# Side-chain edits to a minibinder against Bradyrhizobium ClpS

A phenylalanine on a surface helix marks the centre of this site on the ATP-dependent Clp protease adapter protein ClpS from Bradyrhizobium. A 92-residue minibinder lays two helices around it. All structures here are computed, and the effect of each edit is inferred from those predictions rather than measured.

Target sequence: MSHGIAKGADVETESGEAPPYLELVLLNDPYTPAEFVTFVLEQVFRMSRERATAIMFSTHSRRRGSCGIFPRSEALAFRDKIQSLAASRRHPLRCALLPASDAPAQHRPSPN

Starting binder: VFNFKNAGNMSLAELREEQEEVEEEAQDLIDKIEYLKREIAAAEAEREAGGDNEEELEEYEREKEEYSAELEEYLKEFLELLSLIEEKKAAQ

The predicted pose of the binder on its target:
Amino acid sequence: MSHGIAKGADVETESGEAPPYLELVLLNDPYTPAEFVTFVLEQVFRMSRERATAIMFSTHSRRRGSCGIFPRSEALAFRDKIQSLAASRRHPLRCALLPASDAPAQHRPSPN
Amino acid sequence: VFNFKNAGNMSLAELREEQEEVEEEAQDLIDKIEYLKREIAAAEAEREAGGDNEEELEEYEREKEEYSAELEEYLKEFLELLSLIEEKKAAQ
Repeated sequence: MSHGIAKGADVETESGEAPPYLELVLLNDPYTPAEFVTFVLEQVFRMSRERATAIMFSTHSRRRGSCGIFPRSEALAFRDKIQSLAASRRHPLRCALLPASDAPAQHRPSPN
Repeated sequence: VFNFKNAGNMSLAELREEQEEVEEEAQDLIDKIEYLKREIAAAEAEREAGGDNEEELEEYEREKEEYSAELEEYLKEFLELLSLIEEKKAAQ
């Protein structure tokens, strides 16, 4: 029964097709320190401290904070990295992957 | 700075309002820092092209550092308000 990849299977559309883009959202919990949330965002996404702080505010004040919309494979990798980092520090921080309607402002792959 | 002397008498609604104000102030600082980062990048590009703008760069960097320190103070207030809000919710 293993699809091999953790939460990726939980984000499929009703038709069973894997969405090409996913929104990665951090979920609030009462135990993860706010400082750890900003650290994770800076470390995993290479965000500026300012951007990470804004997302941390949203996570705590509005119960969730969007990290952005990414190609599916990147979103899964980011989620795995976040969960691994949180587990290594014994924090219960979780994220969800939501279907996205459109890609963010044109993702620029290598031109070749 | 948030006055914690009166925090025990504040309702959840009042604490949430204070937290929103602190977040708004912090967001204004974030916007200023992001603006300064763009100005610094532009000034660095001009210097690479032969411009003489060292004083401008130093001032932008100083302002950015000052706003960053101020942002850290609002973050401390935000975290304290969050803790108070959670305590009051648990008591209800």

The central residue, target F57, meets binder E23 and A26 from helix 1 and binder L75 and F78 from helix 2. Target R49 and E50 lie to one side, and target H60 and S61 to the other. Each variant is made from the current lead, initially the starting binder. Edits always refer to binder positions.

## I30→L, I33→L and F78→H

In comparison to the current lead, the binder carrying I30→L, I33→L and F78→H shows a large predicted loss of affinity. In the lead, I30 rests on target E50, T53 and A54, I33 on target E50, and F78 on target M56, F57 and H60. The variant cannot be placed reliably. A polar histidine may suit that largely nonpolar patch poorly, though the leucines could also contribute.

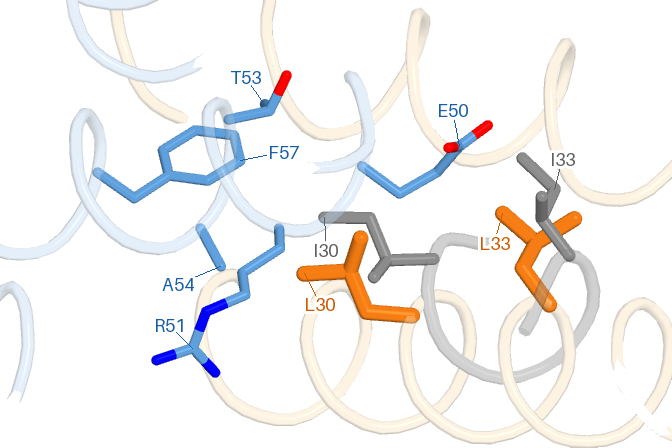
I30→L and I33→L near target E50, T53 and A54, with old side chains gray, new ones orange and target residues blue. Throughout, dashed lines are the polar contacts of just the one model drawn; the text follows the consensus of the predictions, so the two can differ.

## E34→D and F78→L

The E34→D and F78→L edits seem to hurt predicted binding badly. Binder E34, on helix 1, lies against the like-charged target E50, and aspartate keeps that charge. Leucine removes the ring that meets target M56, F57 and H60. No dependable pose emerges, and the lost aromatic surface is a plausible cause.

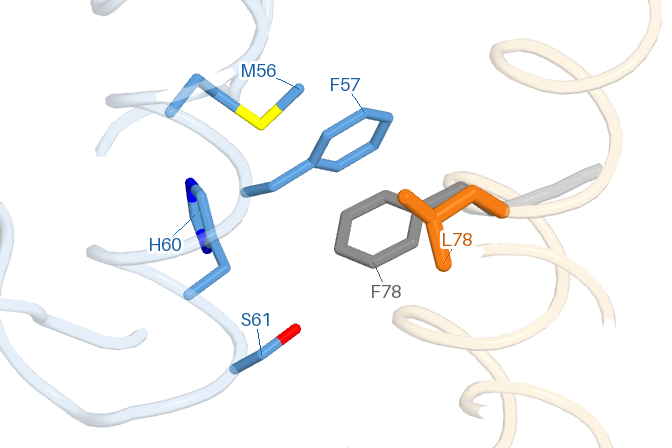
F78→L, overlaid on the lead's pose, beside target M56, F57 and H60.

## Q27→V, K37→L and F78→V

With the current lead as the baseline, combining Q27→V, K37→L and F78→V sharply lowers predicted affinity. Binder Q27 only grazes target A54, but K37 forms a salt bridge with target E50 that leucine cannot make. Valine is also much smaller than the F78 ring. Either loss could account for the uncertain docking.

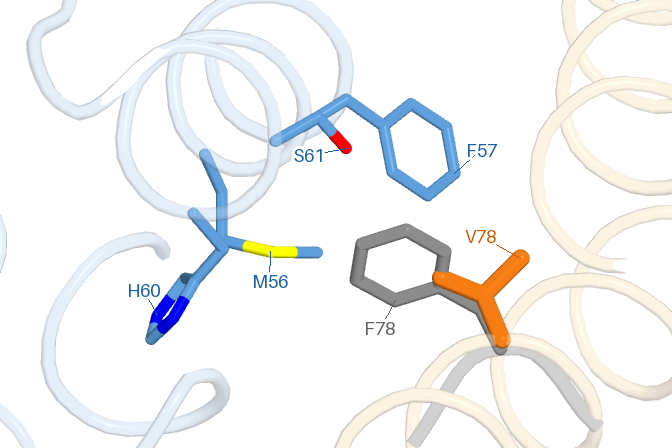
F78→V, overlaid on the lead's pose, facing target M56, F57 and H60.

## Q19→L, I33→R and L75→Q

With Q19→L, I33→R and L75→Q, affinity is expected to fall steeply. Binder Q19 has no stable contact, I33 touches target E50, and L75 covers target T53 and F57. Arginine could in principle pair with the glutamate, but there is no reliable pose to show it. Burying a polar glutamine at position 75 may be costly.

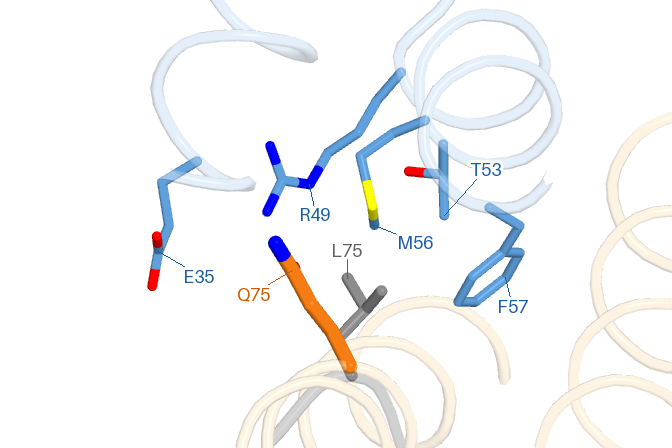
L75→Q, superimposed on the lead's pose, near target T53 and F57.

## Q27→Y, I30→N and K37→T

The affinity of the Q27→Y, I30→N and K37→T variant is estimated to be far lower than that of the current lead. Asparagine puts a polar group where I30 fits against target E50, T53 and A54, threonine gives up the salt bridge to target E50, and tyrosine adds bulk near target A54. The pose is unresolved, and these effects cannot be separated.

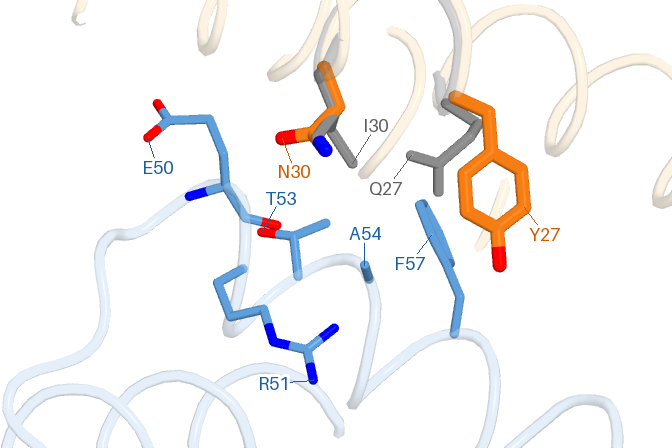
I30→N and Q27→Y, overlaid on the lead's pose, near target E50, T53, A54 and F57.

## E34→A and L79→F

In comparison to the current lead, the binder carrying E34→A and L79→F shows a predicted gain in affinity. Alanine withdraws from target E50, removing a close pairing of negative charges. On helix 2, L79 merely brushes target A34 and E35, whereas phenylalanine settles against both and reaches target M56. Less repulsion, fuller packing or both may be responsible. This variant becomes the current lead.

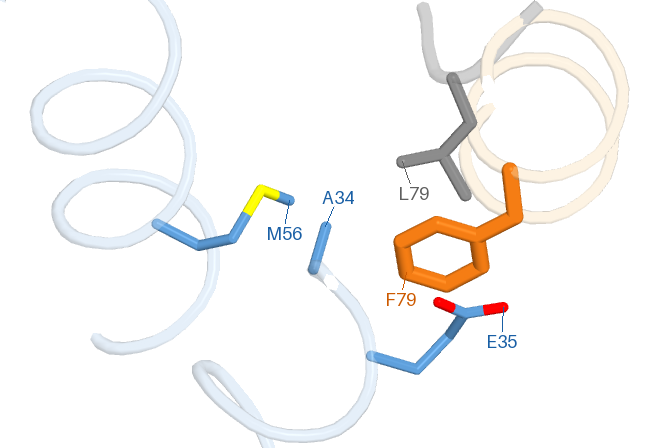
L79→F beside target A34, E35 and M56.

## E23→K and A26→Q

The E23→K and A26→Q edits appear to weaken modelled binding greatly. Both original residues touch target F57, and E23 also hydrogen-bonds to target S61. The variant has no well-defined placement. The charge reversal may disrupt that bond, or glutamine may be too large for the space alanine fills beside the ring.

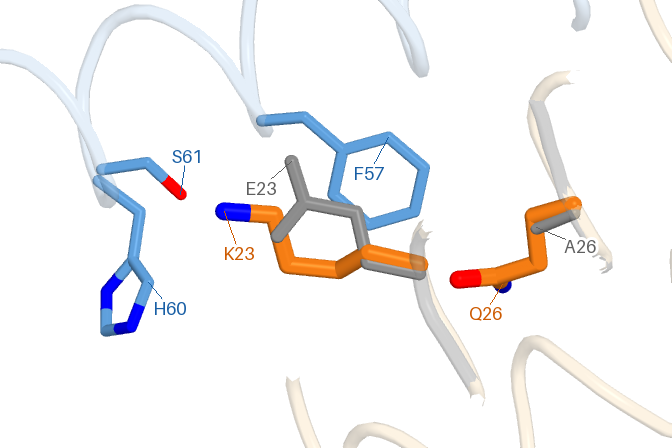
E23→K and A26→Q, superimposed on the lead's pose, near target F57 and S61.

## E72→R and L75→M

Relative to the current lead, E72→R with L75→M greatly lowers predicted affinity. Binder E72, on helix 2, forms a salt bridge with target R49, so arginine would set two positive charges together. Methionine replaces the leucine on target T53 with a more flexible chain. Repulsion is the simpler explanation, but the pose is too uncertain to confirm it.

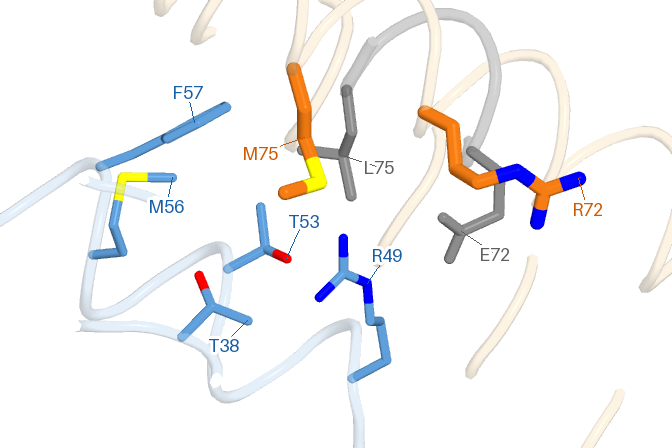
L75→M and E72→R near target R49, T53 and F57.

## Q19→H, I30→K and F79→N

Given Q19→H, I30→K and F79→N, affinity is predicted to drop substantially. Binder Q19 only skims target H60, but I30 now contacts target E50, T53, A54 and F57, and F79 covers target A34, E35 and M56. Making both hydrophobic residues charged or polar probably explains why no convincing complex forms.

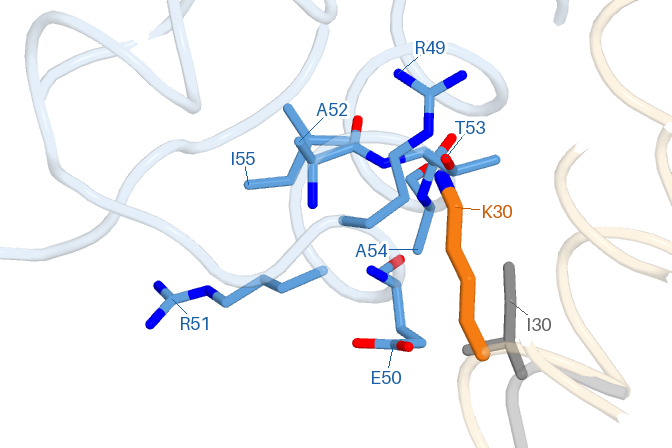
I30→K, overlaid on the lead's pose, near target E50, T53 and A54.

## E72→Y and F78→L

The E72→Y and F78→L variant's affinity is estimated to be far below that of the current lead. Tyrosine lacks the charge that pairs with target R49, and leucine again removes the ring facing target M56, F57 and H60. Docking is unreliable, and either edit could be responsible.

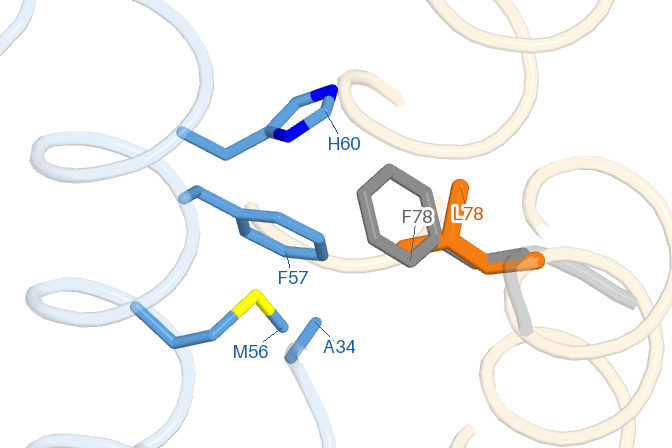
F78→L, superimposed on the lead's pose, among target A34, M56, F57 and H60.

## E72→I and L82→V

Compared with the current lead, the binder carrying E72→I and L82→V shows a large computed loss of affinity. Binder L82 makes only glancing contact with target A34 and H60, so suspicion falls on the loss of the E72 salt bridge to target R49. No trustworthy pose is available to check this.

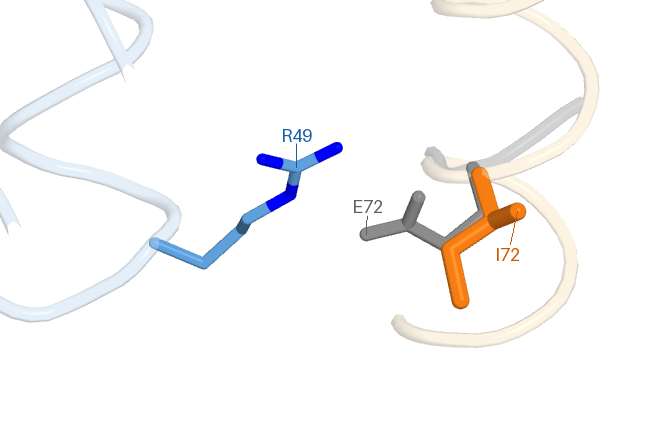
E72→I, overlaid on the lead's pose, opposite target R49.

## A34→L and F78→W

The A34→L and F78→W edits seem to help predicted binding. Leucine at binder position 34 restores contact with target E50 without restoring the negative charge. Tryptophan keeps the contacts with target M56, F57 and H60 and extends to target A34, suggesting room for a larger ring. Meanwhile, binder L75 regains target F57 and binder F79 loses target M56. Both edits enter the current lead, their separate contributions unknown.

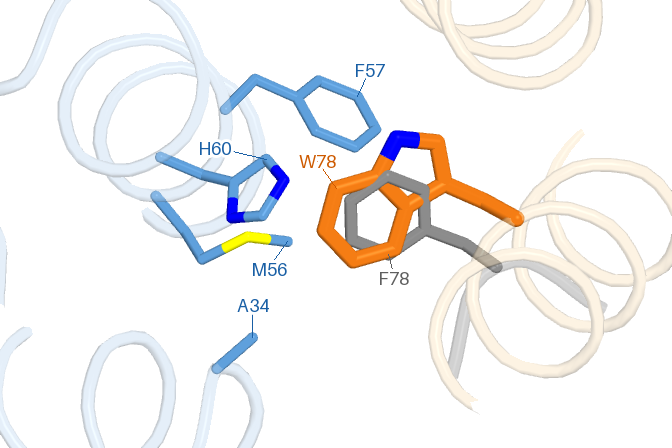
F78→W among target A34, M56, F57 and H60.

## Q19→L, E23→K and K76→R

With the current lead as the baseline, Q19→L, E23→K and K76→R keep predicted affinity about level. Lysine at 23 still lies on target F57 but loses the hydrogen bond to target S61, and neither L19 nor R76 makes a lasting contact. Binder F79 regains target M56, while I30 loses target A54. The hydrogen bond thus looks dispensable here, which casts suspicion on A26→Q in the earlier pairing. These edits are not kept.

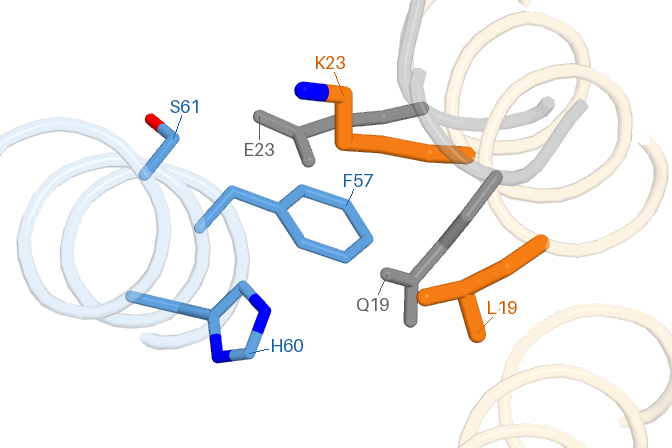
E23→K and Q19→L near target F57, H60 and S61.

## Q19→Y and E23→F

With Q19→Y and E23→F, affinity is expected to decrease sharply. Tyrosine gains a hydrogen bond to target H60, and phenylalanine stays on target F57 while losing the bond to target S61. Lysine loses that bond too without evident cost, so the contacts do not explain the drop.

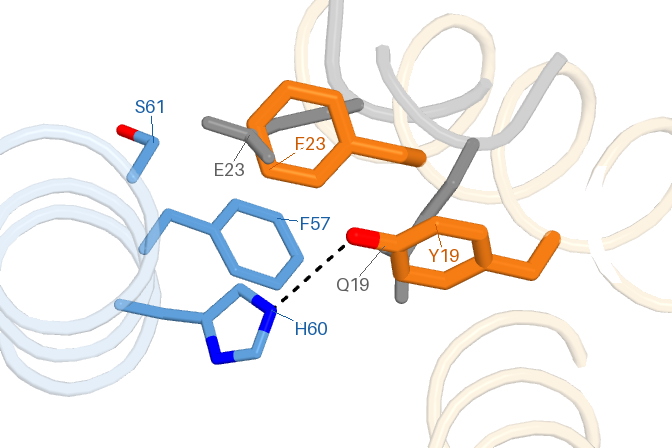
E23→F and Q19→Y beside target F57, H60 and S61.

## Q27→E, D52→G and L71→F

The affinity of the Q27→E, D52→G and L71→F variant is estimated to be higher than that of the current lead. Glutamate keeps the contact that Q27 now makes with target F57 and adds a salt bridge to target R62, which binder E23 also engages. On helix 2, L71 hardly reaches target E50, whereas phenylalanine rests on target T53. Loop position 52 has no stable target contact before or after. Charge pairing and added packing are both plausible contributors, and all three edits pass into the current lead.

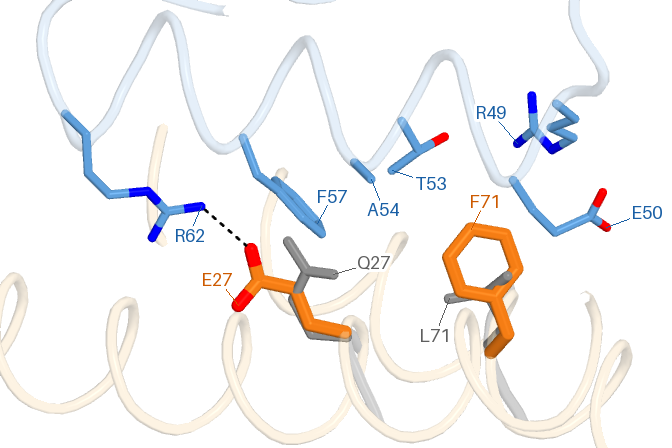
Q27→E and L71→F near target T53, F57 and R62.

## E23→Y and I33→L

In comparison to the current lead, the binder carrying E23→Y and I33→L shows a large predicted loss of affinity. Tyrosine remains on target F57 but trades the bond to target S61 and the salt bridge to target R62 for a hydrogen bond to that arginine. Binder E27 also loses its bridge, while I30 gains target F57. Leucine preserves the contact with target E50, so an aromatic residue at 23 is again suspect, though not isolated.

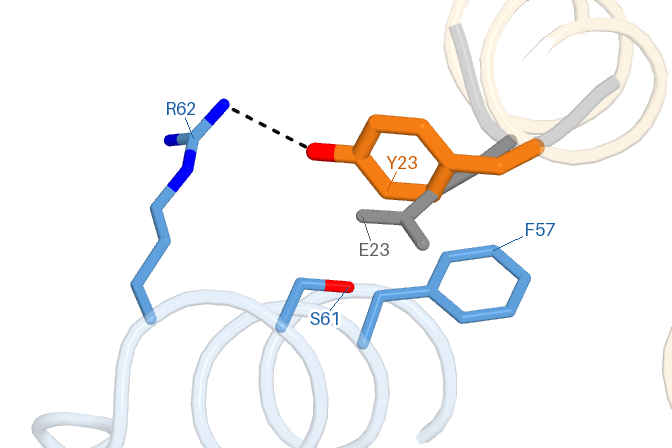
E23→Y beside target F57, S61 and R62.

## A26→T and L82→D

The A26→T and L82→D edits seem to do little to predicted binding. Threonine keeps alanine's contact with target F57, and aspartate turns a marginal contact with target H60 into a hydrogen bond. Binder F71 gains target R49, but L34 leaves target E50 and the bridges to target R62 disappear. Gains may offset losses, or those bridges may matter only modestly. The current lead is unchanged.

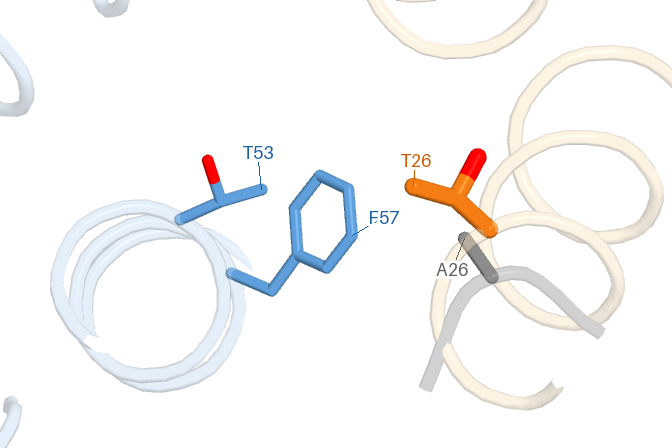
A26→T near target T53 and F57.

## V1→S, E23→Q and G51→E

Against the current lead, V1→S, E23→Q and G51→E keep predicted affinity near baseline. Binder loop positions 1 and 51 make no persistent contact in either form. Glutamine retains the packing on target F57 and the hydrogen bond to target S61 but loses the salt bridge to target R62, suggesting that charge at position 23 is optional. The edits are not carried forward.

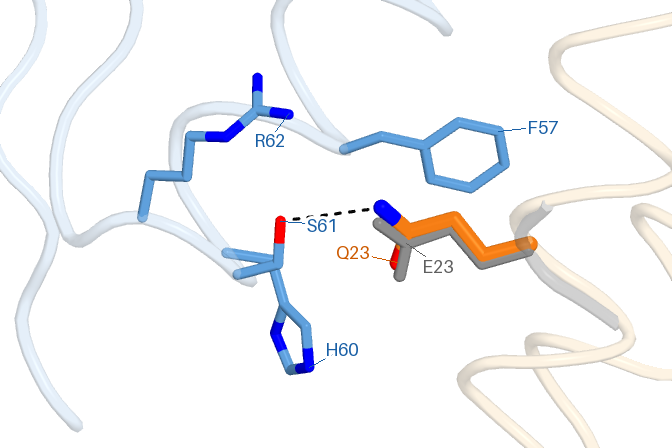
E23→Q beside target F57, H60, S61 and R62.

## The final design

The best design overall carries Q27→E, E34→L, D52→G, L71→F, F78→W and L79→F. It is predicted to bind far better than the starting binder, with a confidently modelled interface.

Final binder: VFNFKNAGNMSLAELREEQEEVEEEAEDLIDKILYLKREIAAAEAEREAGGGNEEELEEYEREKEEYSAEFEEYLKEWFELLSLIEEKKAAQ

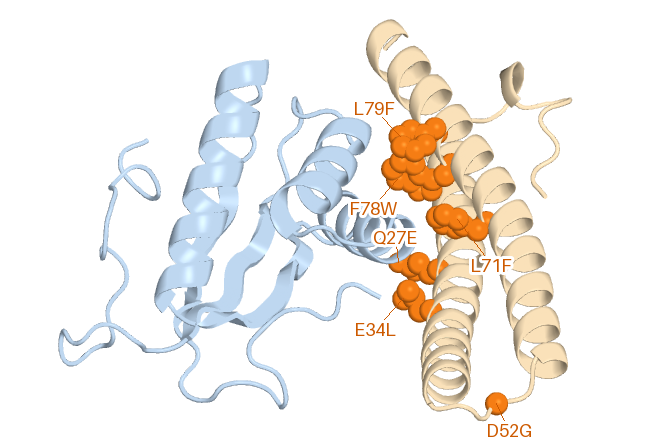
The final complex, with the target pale blue, the binder pale orange and side chains that differ from the start shown as orange spheres.

## What this target wants from a binder

The predictions favor a hydrophobic face around target T53, M56 and F57. Binder I30 and L75 supply aliphatic packing, position 78 suits a large aromatic such as tryptophan, and phenylalanines at 71 and 79 broaden the contact. Because every variant combines edits, each positional preference remains an inference.

At the rim, the favored designs complement the target's charges: binder E72 meets target R49, binder K37 meets target E50, and binder E27 meets target R62. Binder I33 and L34 give target E50 uncharged neighbours. Beside target F57, binder position 26 suits a small residue, and position 23 accepts a flexible polar one such as glutamate, glutamine or lysine.

The predictions disfavor variants with smaller residues at binder position 78, polar residues at 30, 75 or 79, aromatics at 23, glutamine at 26, or loss of the charges at 37 and 72.